Target, an oxidoreductase molybdopterin-binding domain-containing protein from Marinomonas: MFSSFRYGCYLIFTFAMMLCSVSAQAATVSRSTIMPSDNPTPILVVGTKYTEASLSYADIESLPFFDTSMIKHFDGPEGRFSGVWLNDLLKKYGLYNAERLRLVAHDGYEVFLSKQQREQKRYFLATRLNGHFLSINELGPLMVIVPDDGGEEVRGDVSHSHWIWALKQLKEQ

Starting design, an 83-residue minibinder: MDFSKVDPELQAEFVKFAKEILEGKADEPSDEFKAKSIEYLEEGQEPEAILILAAARLVMFAKAGDKDGLIKHIATVLGVKPN

Co-folded model of the target and the binder:
Amino acid sequence: MFSSFRYGCYLIFTFAMMLCSVSAQAATVSRSTIMPSDNPTPILVVGTKYTEASLSYADIESLPFFDTSMIKHFDGPEGRFSGVWLNDLLKKYGLYNAERLRLVAHDGYEVFLSKQQREQKRYFLATRLNGHFLSINELGPLMVIVPDDGGEEVRGDVSHSHWIWALKQLKEQ
Amino acid sequence: MDFSKVDPELQAEFVKFAKEILEGKADEPSDEFKAKSIEYLEEGQEPEAILILAAARLVMFAKAGDKDGLIKHIATVLGVKPN
């Protein structure tokens, strides 16, 4: 009499495991439930060929502000990030159509993002991890990540140059 | 940052780690380096605290098998011009 019940439970467990595997592929991004900060501390220098601005947490989080689902970063912190789409920031500060952007980290690491790269991937500028401002120990204060890649296990075949920690400066070059 | 003005003990620990990771003899900085870097971070000593980021970057390059990136970044942190 209980054999049919055991088969039904087995199928339910098997189906649930398959659903969990699919849901871990890519991070979702949705409008933030966190109040944008009014902290005036400068954290990012942005610039065109002709202008330069020093942006605070408040300046960045005044853009459309979003939360990600859980992301497992390549050997970095894992959790839920909060931040803004890089392209929204670039539009506001006259950088959207730049052919090439130079990104510089606090430790001197630099990388270039072409317009083509920014059209191919949705870059996300994170200010927070699990609701708190990113600390230096968390590879902060700002990170550039790609939430669409965040559900995949990242290996040596995914360029680390697309994920930029400790961002200090972003300029047209 | 100006590496020459960093605490000399932390300078030596970073240089030791940089050499070891280049040689494949280490895959993370020493416990002493980590503890000192965190102490400087809590005290707001930015040049020394930034070295924790630099060390993490060296680990990233090493795990990716990017030896050219590793050498270039060490030179950048130390303030040595690559030729």
């Amino acid at each position: 009499m209980f054999s049919s019940f055991r088969y039904g439970c087995y199928l339910i467990f098997t189906f649930a495991m398959m659903l969990c595997s699919v849901s871990a592929q890519a991070a979702t991004v949705s409008r933030s439930t966190i109040m944008p900060s009014d902290n005036p501390t400068p954290i990012l220098v942005v610039g065109t060929k002709y202008t330069e601005a020093s942006l605070s947490y408040a300046d960045i989080e005044s853009l459309p502000f979003f939360d990600t689902s859980m992301i497992k970063h390549f050997d970095g912190p894992e959790g839920r990030f909060s931040g803004v789409w890089l392209n929204d920031l670039l539009k506001k500060y006259g950088l959207y159509n730049a052919e090439r952007l130079r990104l510089v980290a606090h430790d001197g690491y630099e990388v270039f993002l072409s317009k083509q790269q920014r059209e191919q991937k949705r870059y996300f500028l994170a200010t927070r991890l699990n609701g708190h401002f990113l600390s230096i120990n968390e590879l902060g204060p700002l990170m550039v990540i790609v939430p669409d890649d965040g559900g995949e296990e990242v290996r040596g075949d995914v360029s680390h140059s697309h994920w930029i920690w400790a961002l200090k400066q972003l300029k047209e070059q | 940052m100006d590496f020459s003005k960093v605490d000399p003990e932390l300078q030596a620990e970073f240089v030791k780690f940089a050499k070891e990771i280049l040689e494949g003899k280490a895959d993370e900085p020493s416990d002493e380096f980590k503890a000192k870097s965190i102490e400087y971070l809590e005290e707001g000593q930015e040049p020394e605290a930034i070295l924790i980021l630099a060390a993490a970057r060296l680990v990233m390059f090493a795990k990716a098998g990017d030896k050219d990136g590793l050498i270039k970044h060490i030179a950048t942190v130390l303030g040595v011009k690559p030729n």

The site on the target comprised strand residues Ala105, Gly108, Tyr109 and Glu110 and loop residues including Asp75, His106, Asp107, Ser135 to Asn137, Leu139, Trp165 and Ala166. The starting binder met it mainly with helix 3, flanked by helices 2 and 4. All structures and binding outcomes here were computed predictions, not measurements. Each variant was built on the best design so far, called the parent, and compared with it.

## Variant 1: positions 52 and 57

Helix 3 received tyrosine in place of Ile52 and alanine in place of Arg57. Ile52 had only grazed the target's Ile136 and Asn137. Arg57 had formed a salt bridge with the target's Asp107, lain against Tyr109 and Trp165, and hydrogen-bonded to the Trp165 backbone.

Here the changes lowered predicted binding sharply, and no reliable complex emerged. Alanine has neither the charge nor the reach of arginine, a likely cause, although the bulky tyrosine may have contributed.

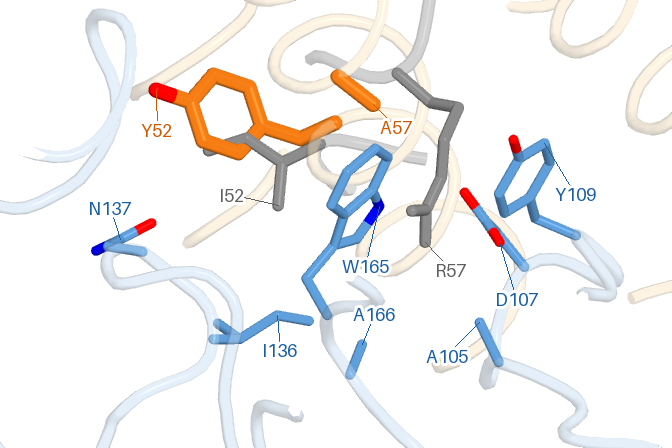
Alanine in place of Arg57 and tyrosine in place of Ile52 near Asp107, Tyr109, Ile136, Asn137 and Trp165, with old side chains gray, new ones orange and target residues blue. Each close-up shows one of several predicted models, with close polar atoms joined by dashes; the text follows the consensus of the predictions, so the two can differ.

## Variant 2: positions 61 and 73

This variant had arginine in place of Phe61 on helix 3 and isoleucine in place of His73 on helix 4. Both old residues had touched the target's Tyr109, and His73 had also hydrogen-bonded to Asp107.

The pair fell far short of the parent in predicted binding, and its placement on the target was uncertain. Isoleucine cannot donate a side-chain hydrogen bond, and arginine brought charge to a nonpolar contact. Either could have been responsible.

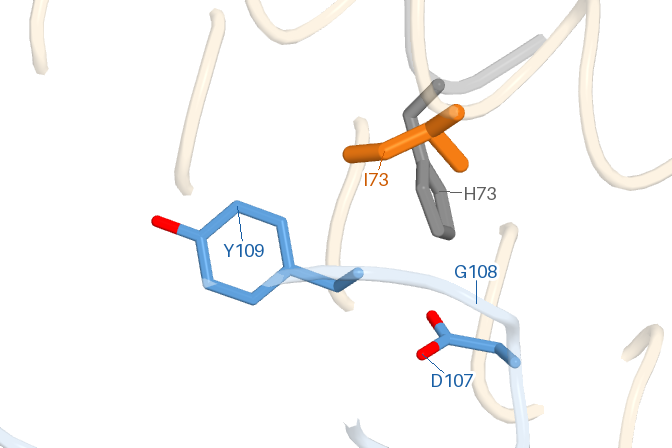
Isoleucine in place of His73, beside the target's Asp107, Gly108 and Tyr109.

## Variant 3: positions 56 and 61

Tryptophan was introduced in place of both Ala56 and Phe61 on helix 3. Ala56 had brushed the target's Leu139 and Trp165, while Phe61 had rested on Tyr109.

Grafting these changes onto the parent greatly loosened its predicted grip. Trp56 still made only glancing contact, Trp61 stayed on Tyr109, and the binder's Lys63 lost its packing against the target's Asp75. The large rings found no new partners and may have disturbed the seating of the helix.

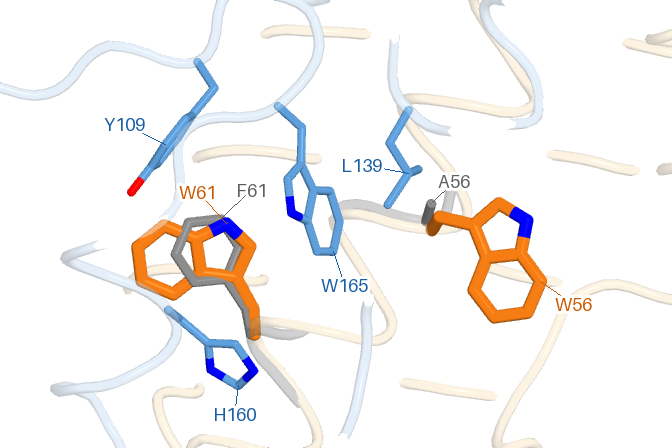
Tryptophans in place of Phe61 and Ala56, with the target's Tyr109, Leu139, His160 and Trp165.

## Variant 4: positions 41 and 61

The changes were glutamate in place of Leu41 on helix 2 and leucine in place of Phe61. Leu41 had leaned on the target's Ile136, and Phe61 on Tyr109.

Against the parent, this variant was predicted to be stronger, and it became the new parent. Glu41 lay along Ser135 and Ile136 and hydrogen-bonded to the backbone of Ile136 and Asn137 and to the Asn137 side chain. Leu61 kept the Tyr109 contact. The binder's Ile38 now reached Asn137, and its Glu46 and Ala49 reached Ile136. A carboxylate can accept hydrogen bonds from a loop's exposed amide groups, which plausibly secured this edge, though the two changes were not tested separately.

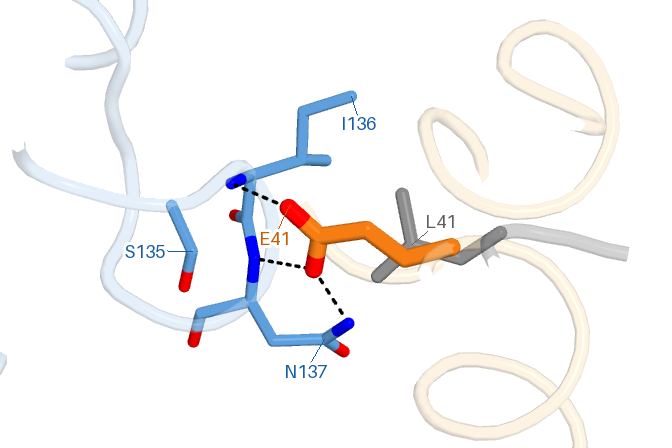
Glutamate in place of Leu41, beside the target's Ser135, Ile136 and Asn137.

## Variant 5: positions 38 and 57

Tyrosine was put in place of both Ile38 on helix 2 and Arg57. Ile38 had touched the target's Asn137, and Arg57 had linked Asp107, Tyr109 and Trp165.

Here the changes lowered predicted binding. Tyr38 remained against Asn137. Tyr57 touched Ala105, Asp107, Tyr109 and Trp165 and preserved the backbone hydrogen bond, but a neutral ring could not form the salt bridge. That loss may have mattered, as may the departure of the binder's Glu46 and Leu53 from the target's Ile136.

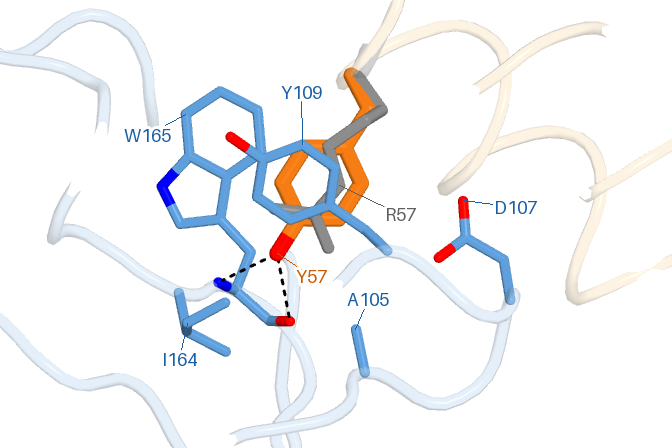
Tyrosine in place of Arg57, among the target's Ala105, Asp107, Tyr109 and Trp165.

## Variant 6: positions 54 and 61

Helix 3 took leucine in place of Ala54 and phenylalanine in place of Leu61. Ala54 had scarcely reached the target's Asp107, and Leu61 had rested on Tyr109.

The pair underperformed the parent by a wide predicted margin. Phe61 met Tyr109 and Leu54 pressed against Asp107. The binder's Ile50 lost His106 and Asp107, and its Arg57 lost the hydrogen bond to the Trp165 backbone. A larger nonpolar group beside the aspartate may have crowded out these neighboring interactions.

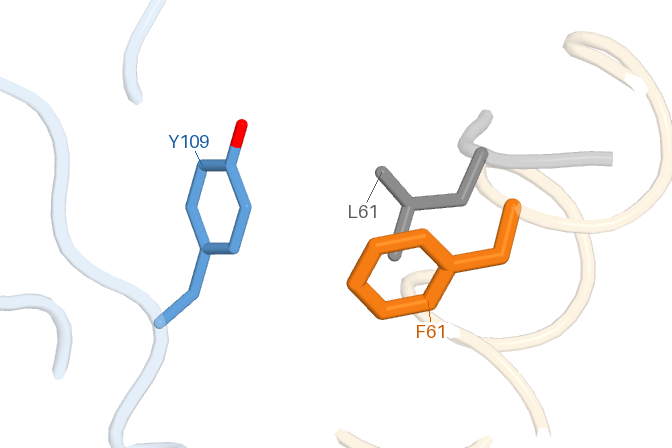
Phenylalanine in place of Leu61, next to the target's Tyr109.

## Variant 7: positions 37 and 61

This variant combined arginine in place of Ser37 on helix 2 with phenylalanine in place of Leu61. Ser37 had made a backbone hydrogen bond to the target's Asn137, and Leu61 had touched Tyr109.

Adding these changes loosened the parent's predicted grip. Arg37 touched and hydrogen-bonded to Asn137, and Phe61 lay on Tyr109. However, the binder's Ile38, Glu46 and Met60 lost contact with Asn137, Ile136 and Tyr109, respectively. Both returns to Phe61 had now fared worse, suggesting that leucine fitted better, although each came with a second change.

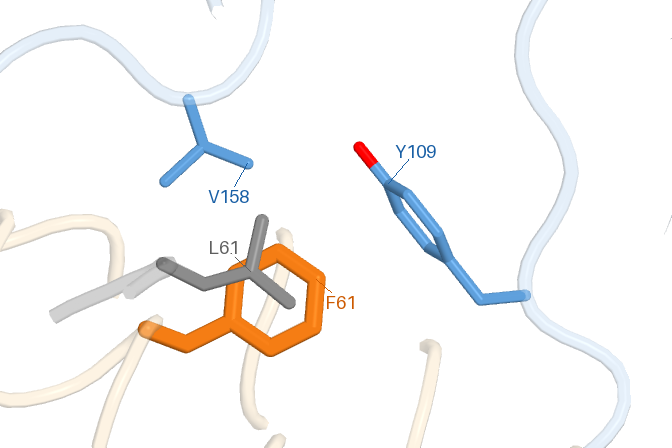
Phenylalanine in place of Leu61, with the target's Tyr109 and Val158.

## Variant 8: positions 41 and 53

The changes were tyrosine in place of Glu41 and methionine in place of Leu53 on helix 3. Glu41 had hydrogen-bonded to the target's Ile136 and Asn137, while Leu53 had nestled among Ile136, Leu139 and Ala166.

Compared with the parent, predicted binding was weaker, and the binder shifted on the target. Tyr41 touched Cys9 and still hydrogen-bonded to Asn137 but left Ser135 and Ile136. Met53 kept leucine's partners and added Asp107. The binder's Lys72 gained a salt bridge to the target's Glu110, while its Ile38 and Glu46 lost their loop contacts. Tyrosine was probably a poor substitute for the compact carboxylate.

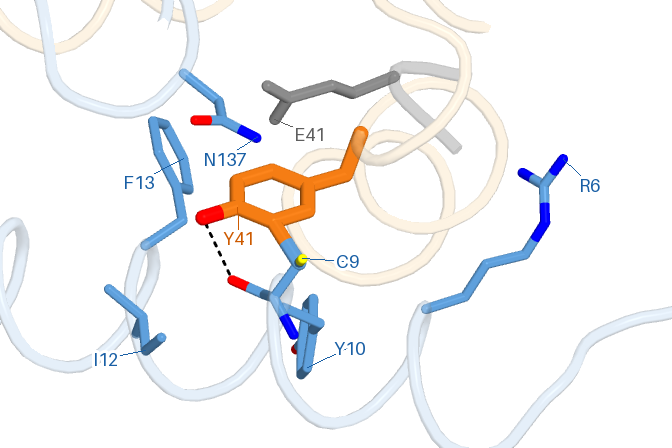
Tyrosine in place of Glu41 near the target's Cys9 and Asn137, with the old binder laid onto the new pose.

## Variant 9: positions 54 and 57

Histidine was placed at Ala54 and tyrosine at Arg57. Ala54 had sat at the fringe of the target's Asp107, with which Arg57 had formed its salt bridge.

Here predicted binding dropped steeply, leaving no trustworthy binding arrangement. Tyr57 had done less harm alongside Tyr38, so added bulk at position 54 may have compounded the loss of the charge pair.

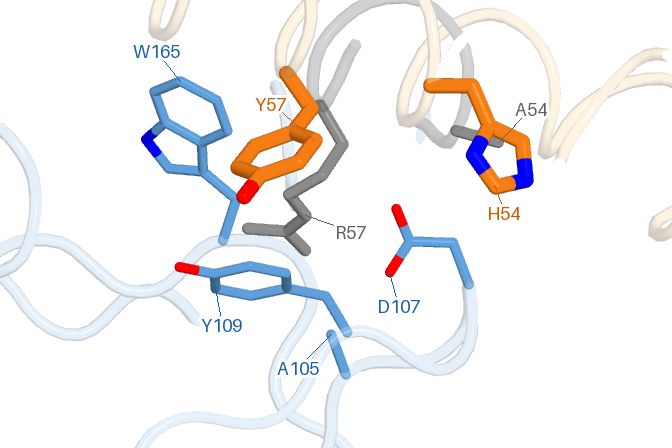
Tyrosine in place of Arg57 and histidine in place of Ala54, near the target's Asp107, Tyr109 and Trp165.

## Variant 10: positions 50 and 57

Helix 3 received valine in place of Ile50 and methionine in place of Arg57. Ile50 had covered the target's His106 and Asp107, and Arg57 had engaged Asp107, Tyr109 and Trp165.

The set ranked far below the parent in predicted binding, and the complex could not be modelled with confidence. Methionine resembles the long stem of arginine but lacks its charged, hydrogen-bonding tip. That was the likelier cause, though the shorter valine could not be excluded.

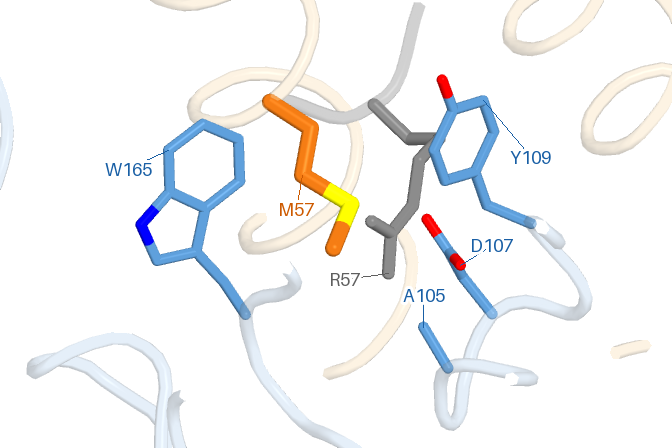
Methionine in place of Arg57, with the target's Ala105, Asp107, Tyr109 and Trp165.

## Variant 11: positions 50 and 52

This variant carried lysine in place of Ile50 and serine in place of Ile52. Ile50 had touched the target's His106 and Asp107, and in this parent Ile52 lay against Asn137.

Grafting on the pair left the predicted grip about the same, and the parent was retained. Lys50 touched His106 without forming a salt bridge to Asp107, and Ser52 hydrogen-bonded to Asn137. Both positions apparently tolerated polar residues, unless a gain at one masked a loss at the other.

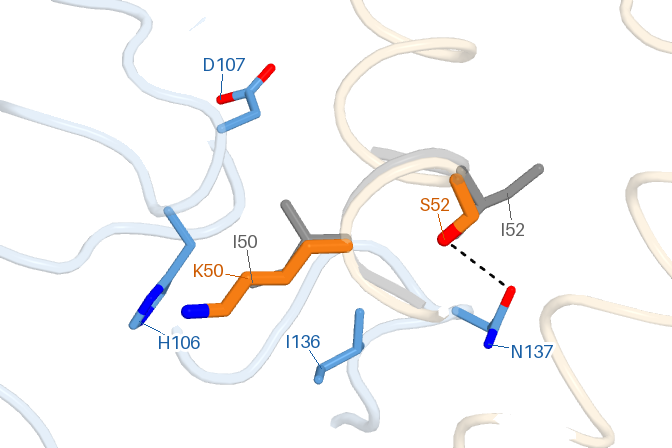
Lysine in place of Ile50 and serine in place of Ile52, beside the target's His106, Asp107, Ile136 and Asn137.

## Variant 12: positions 41 and 49

The changes were leucine in place of Glu41 and tyrosine in place of Ala49 on helix 3. Both old residues had touched the target's Ile136, and Glu41 had hydrogen-bonded to that loop.

Set against the parent, the variant was weaker in the prediction, and the binder moved. Leu41 touched Cys9 and Asn137 without hydrogen bonding. Tyr49 stayed on Ile136 and bonded to the Gly140 backbone. The salt bridge between binder Lys72 and target Glu110 reappeared, but the binder's Ile38, Glu46 and Ile50 lost contacts. Both replacements of Glu41 had thus accompanied a shift, suggesting that its hydrogen bonds helped position the binder.

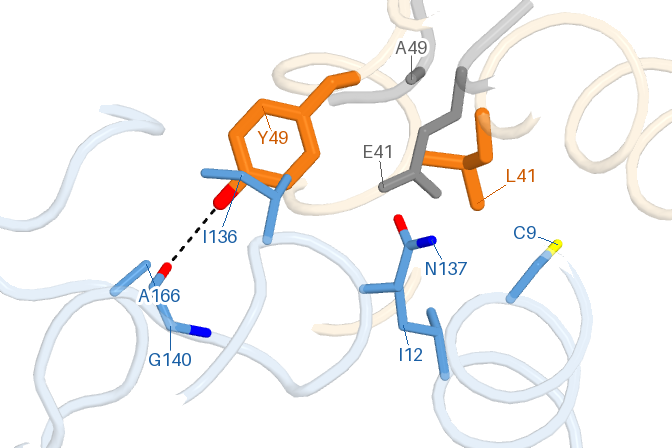
Leucine in place of Glu41 and tyrosine in place of Ala49 near the target's Cys9, Ile136, Asn137 and Gly140, with the old binder laid onto the new pose.

## Variant 13: positions 57 and 73

This variant had histidine in place of Arg57 and tryptophan in place of His73. Both old residues had touched the target's Tyr109 and bonded to Asp107, by a salt bridge and a hydrogen bond, respectively.

Here the changes cut predicted binding severely. His57 hydrogen-bonded to Asp107 but made neither the salt bridge nor the bond to the Trp165 backbone. Trp73 lay over Asp107, Gly108 and Tyr109 without hydrogen bonding. The binder's Thr76 lost Gly108, and its Glu46 and Ala49 lost Ile136. Weaker polar pairing with Asp107, together with tryptophan's bulk, offered a likely explanation.

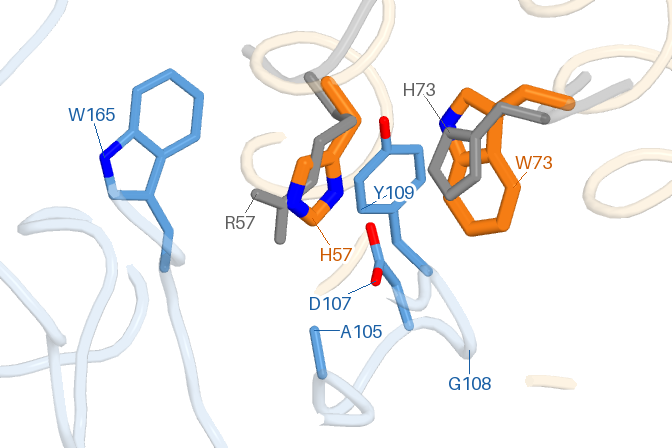
Histidine in place of Arg57 and tryptophan in place of His73, around the target's Asp107, Gly108, Tyr109 and Trp165.

## Variant 14: positions 46 and 52

Helix 3 took isoleucine in place of Glu46 and threonine in place of Ile52. Glu46 had rested on the target's Ile136, and Ile52 on Asn137.

The pair outperformed the parent in predicted binding and was carried forward. Ile46 lay against Ile136, while Thr52 made no lasting target contact. A nonpolar side chain probably suited Ile136 better than a carboxylate, which is costly to shield from water. A contribution from Thr52 remained possible.

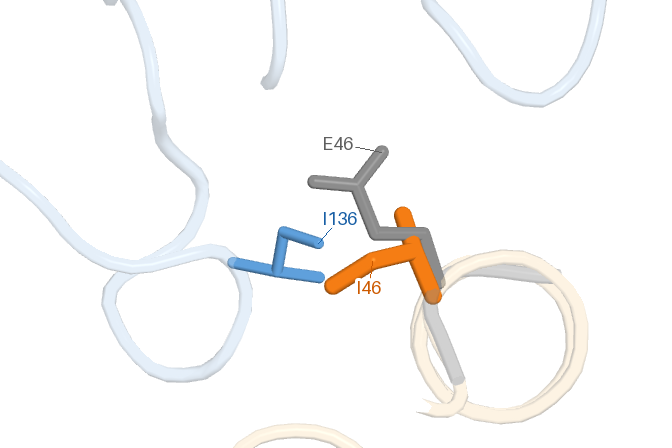
Isoleucine in place of Glu46, against the target's Ile136.

## Variant 15: positions 64 and 73

Glutamine was introduced in place of both Ala64 on helix 3 and His73. Ala64 had made no consistent target contact, whereas His73 had hydrogen-bonded to the target's Asp107 and touched Tyr109.

These changes left the predicted grip essentially unchanged and were not kept. Gln64 stayed clear of the target. Gln73 hydrogen-bonded to the side chain and backbone of Asp107 and still touched Tyr109, so its amide apparently did the work of histidine.

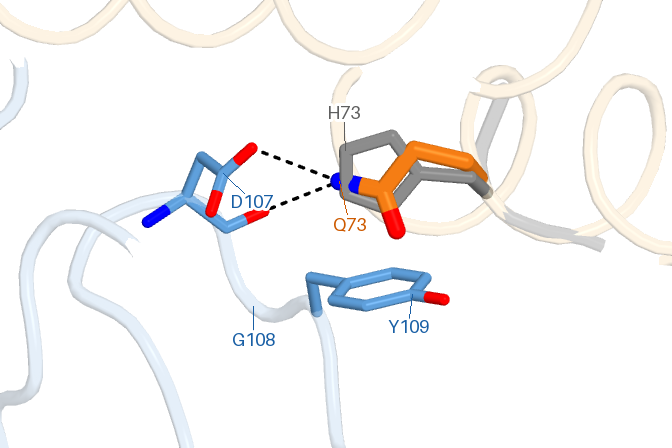
Glutamine in place of His73, beside the target's Asp107, Gly108 and Tyr109.

## Variant 16: positions 46 and 50

Methionine was put in place of both Ile46 and Ile50. Ile46 had touched the target's Ile136, and Ile50 had touched His106 and Asp107.

Relative to the parent, predicted binding was weaker. Met46 remained on Ile136, while Met50 kept His106 and exchanged Asp107 for Ile136. The contacts did not clearly explain the decline, though flexible methionines may cost more to fix in place than branched isoleucines.

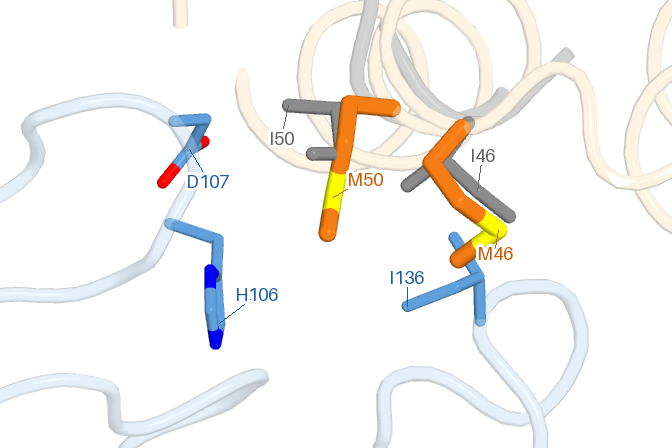
Methionines in place of Ile50 and Ile46, with the target's His106, Asp107 and Ile136.

## The resulting design

Variant 14 was the best overall, with a confidently modelled interface and stronger predicted binding than the start. It carried Glu41 and Leu61 from variant 4, plus Ile46 and Thr52.

Its sequence: MDFSKVDPELQAEFVKFAKEILEGKADEPSDEFKAKSIEYEEEGQIPEAILTLAAARLVMLAKAGDKDGLIKHIATVLGVKPN

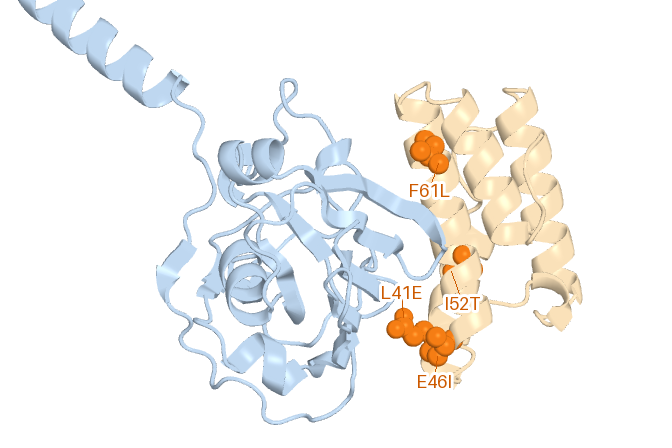
The whole final complex, with the target pale blue, the binder pale orange and the side chains that differ from the start as orange spheres.

The predictions favored a binder that paired polar groups with two regions of the target. At Asp107, they favored arginine at binder position 57, which combined a salt bridge with contacts to Tyr109 and Trp165, and a modestly sized hydrogen-bond donor, histidine or glutamine, at 73. At the target's Ser135 to Asn137 loop, they favored glutamate at binder position 41.

Around these anchors, the preferred design used small or aliphatic residues: Ile46 and Ala49 against the target's Ile136, Leu53 against Leu139 and Ala166, and Leu61 against Tyr109. Its Met60 met Tyr109 and Trp165, Lys63 paired with Asp75, and Thr76 touched Gly108, though these three were never varied. Binder positions 50, 52 and 64 appeared more permissive.

The predictions disfavored replacing Arg57 or Glu41, enlarging Ala54 or Ala56, putting an aromatic ring at 61, removing the hydrogen bond at 73, and using methionine at both 46 and 50. Because changes always came in pairs, these preferences were inferences, best supported where the same pattern recurred with different partners.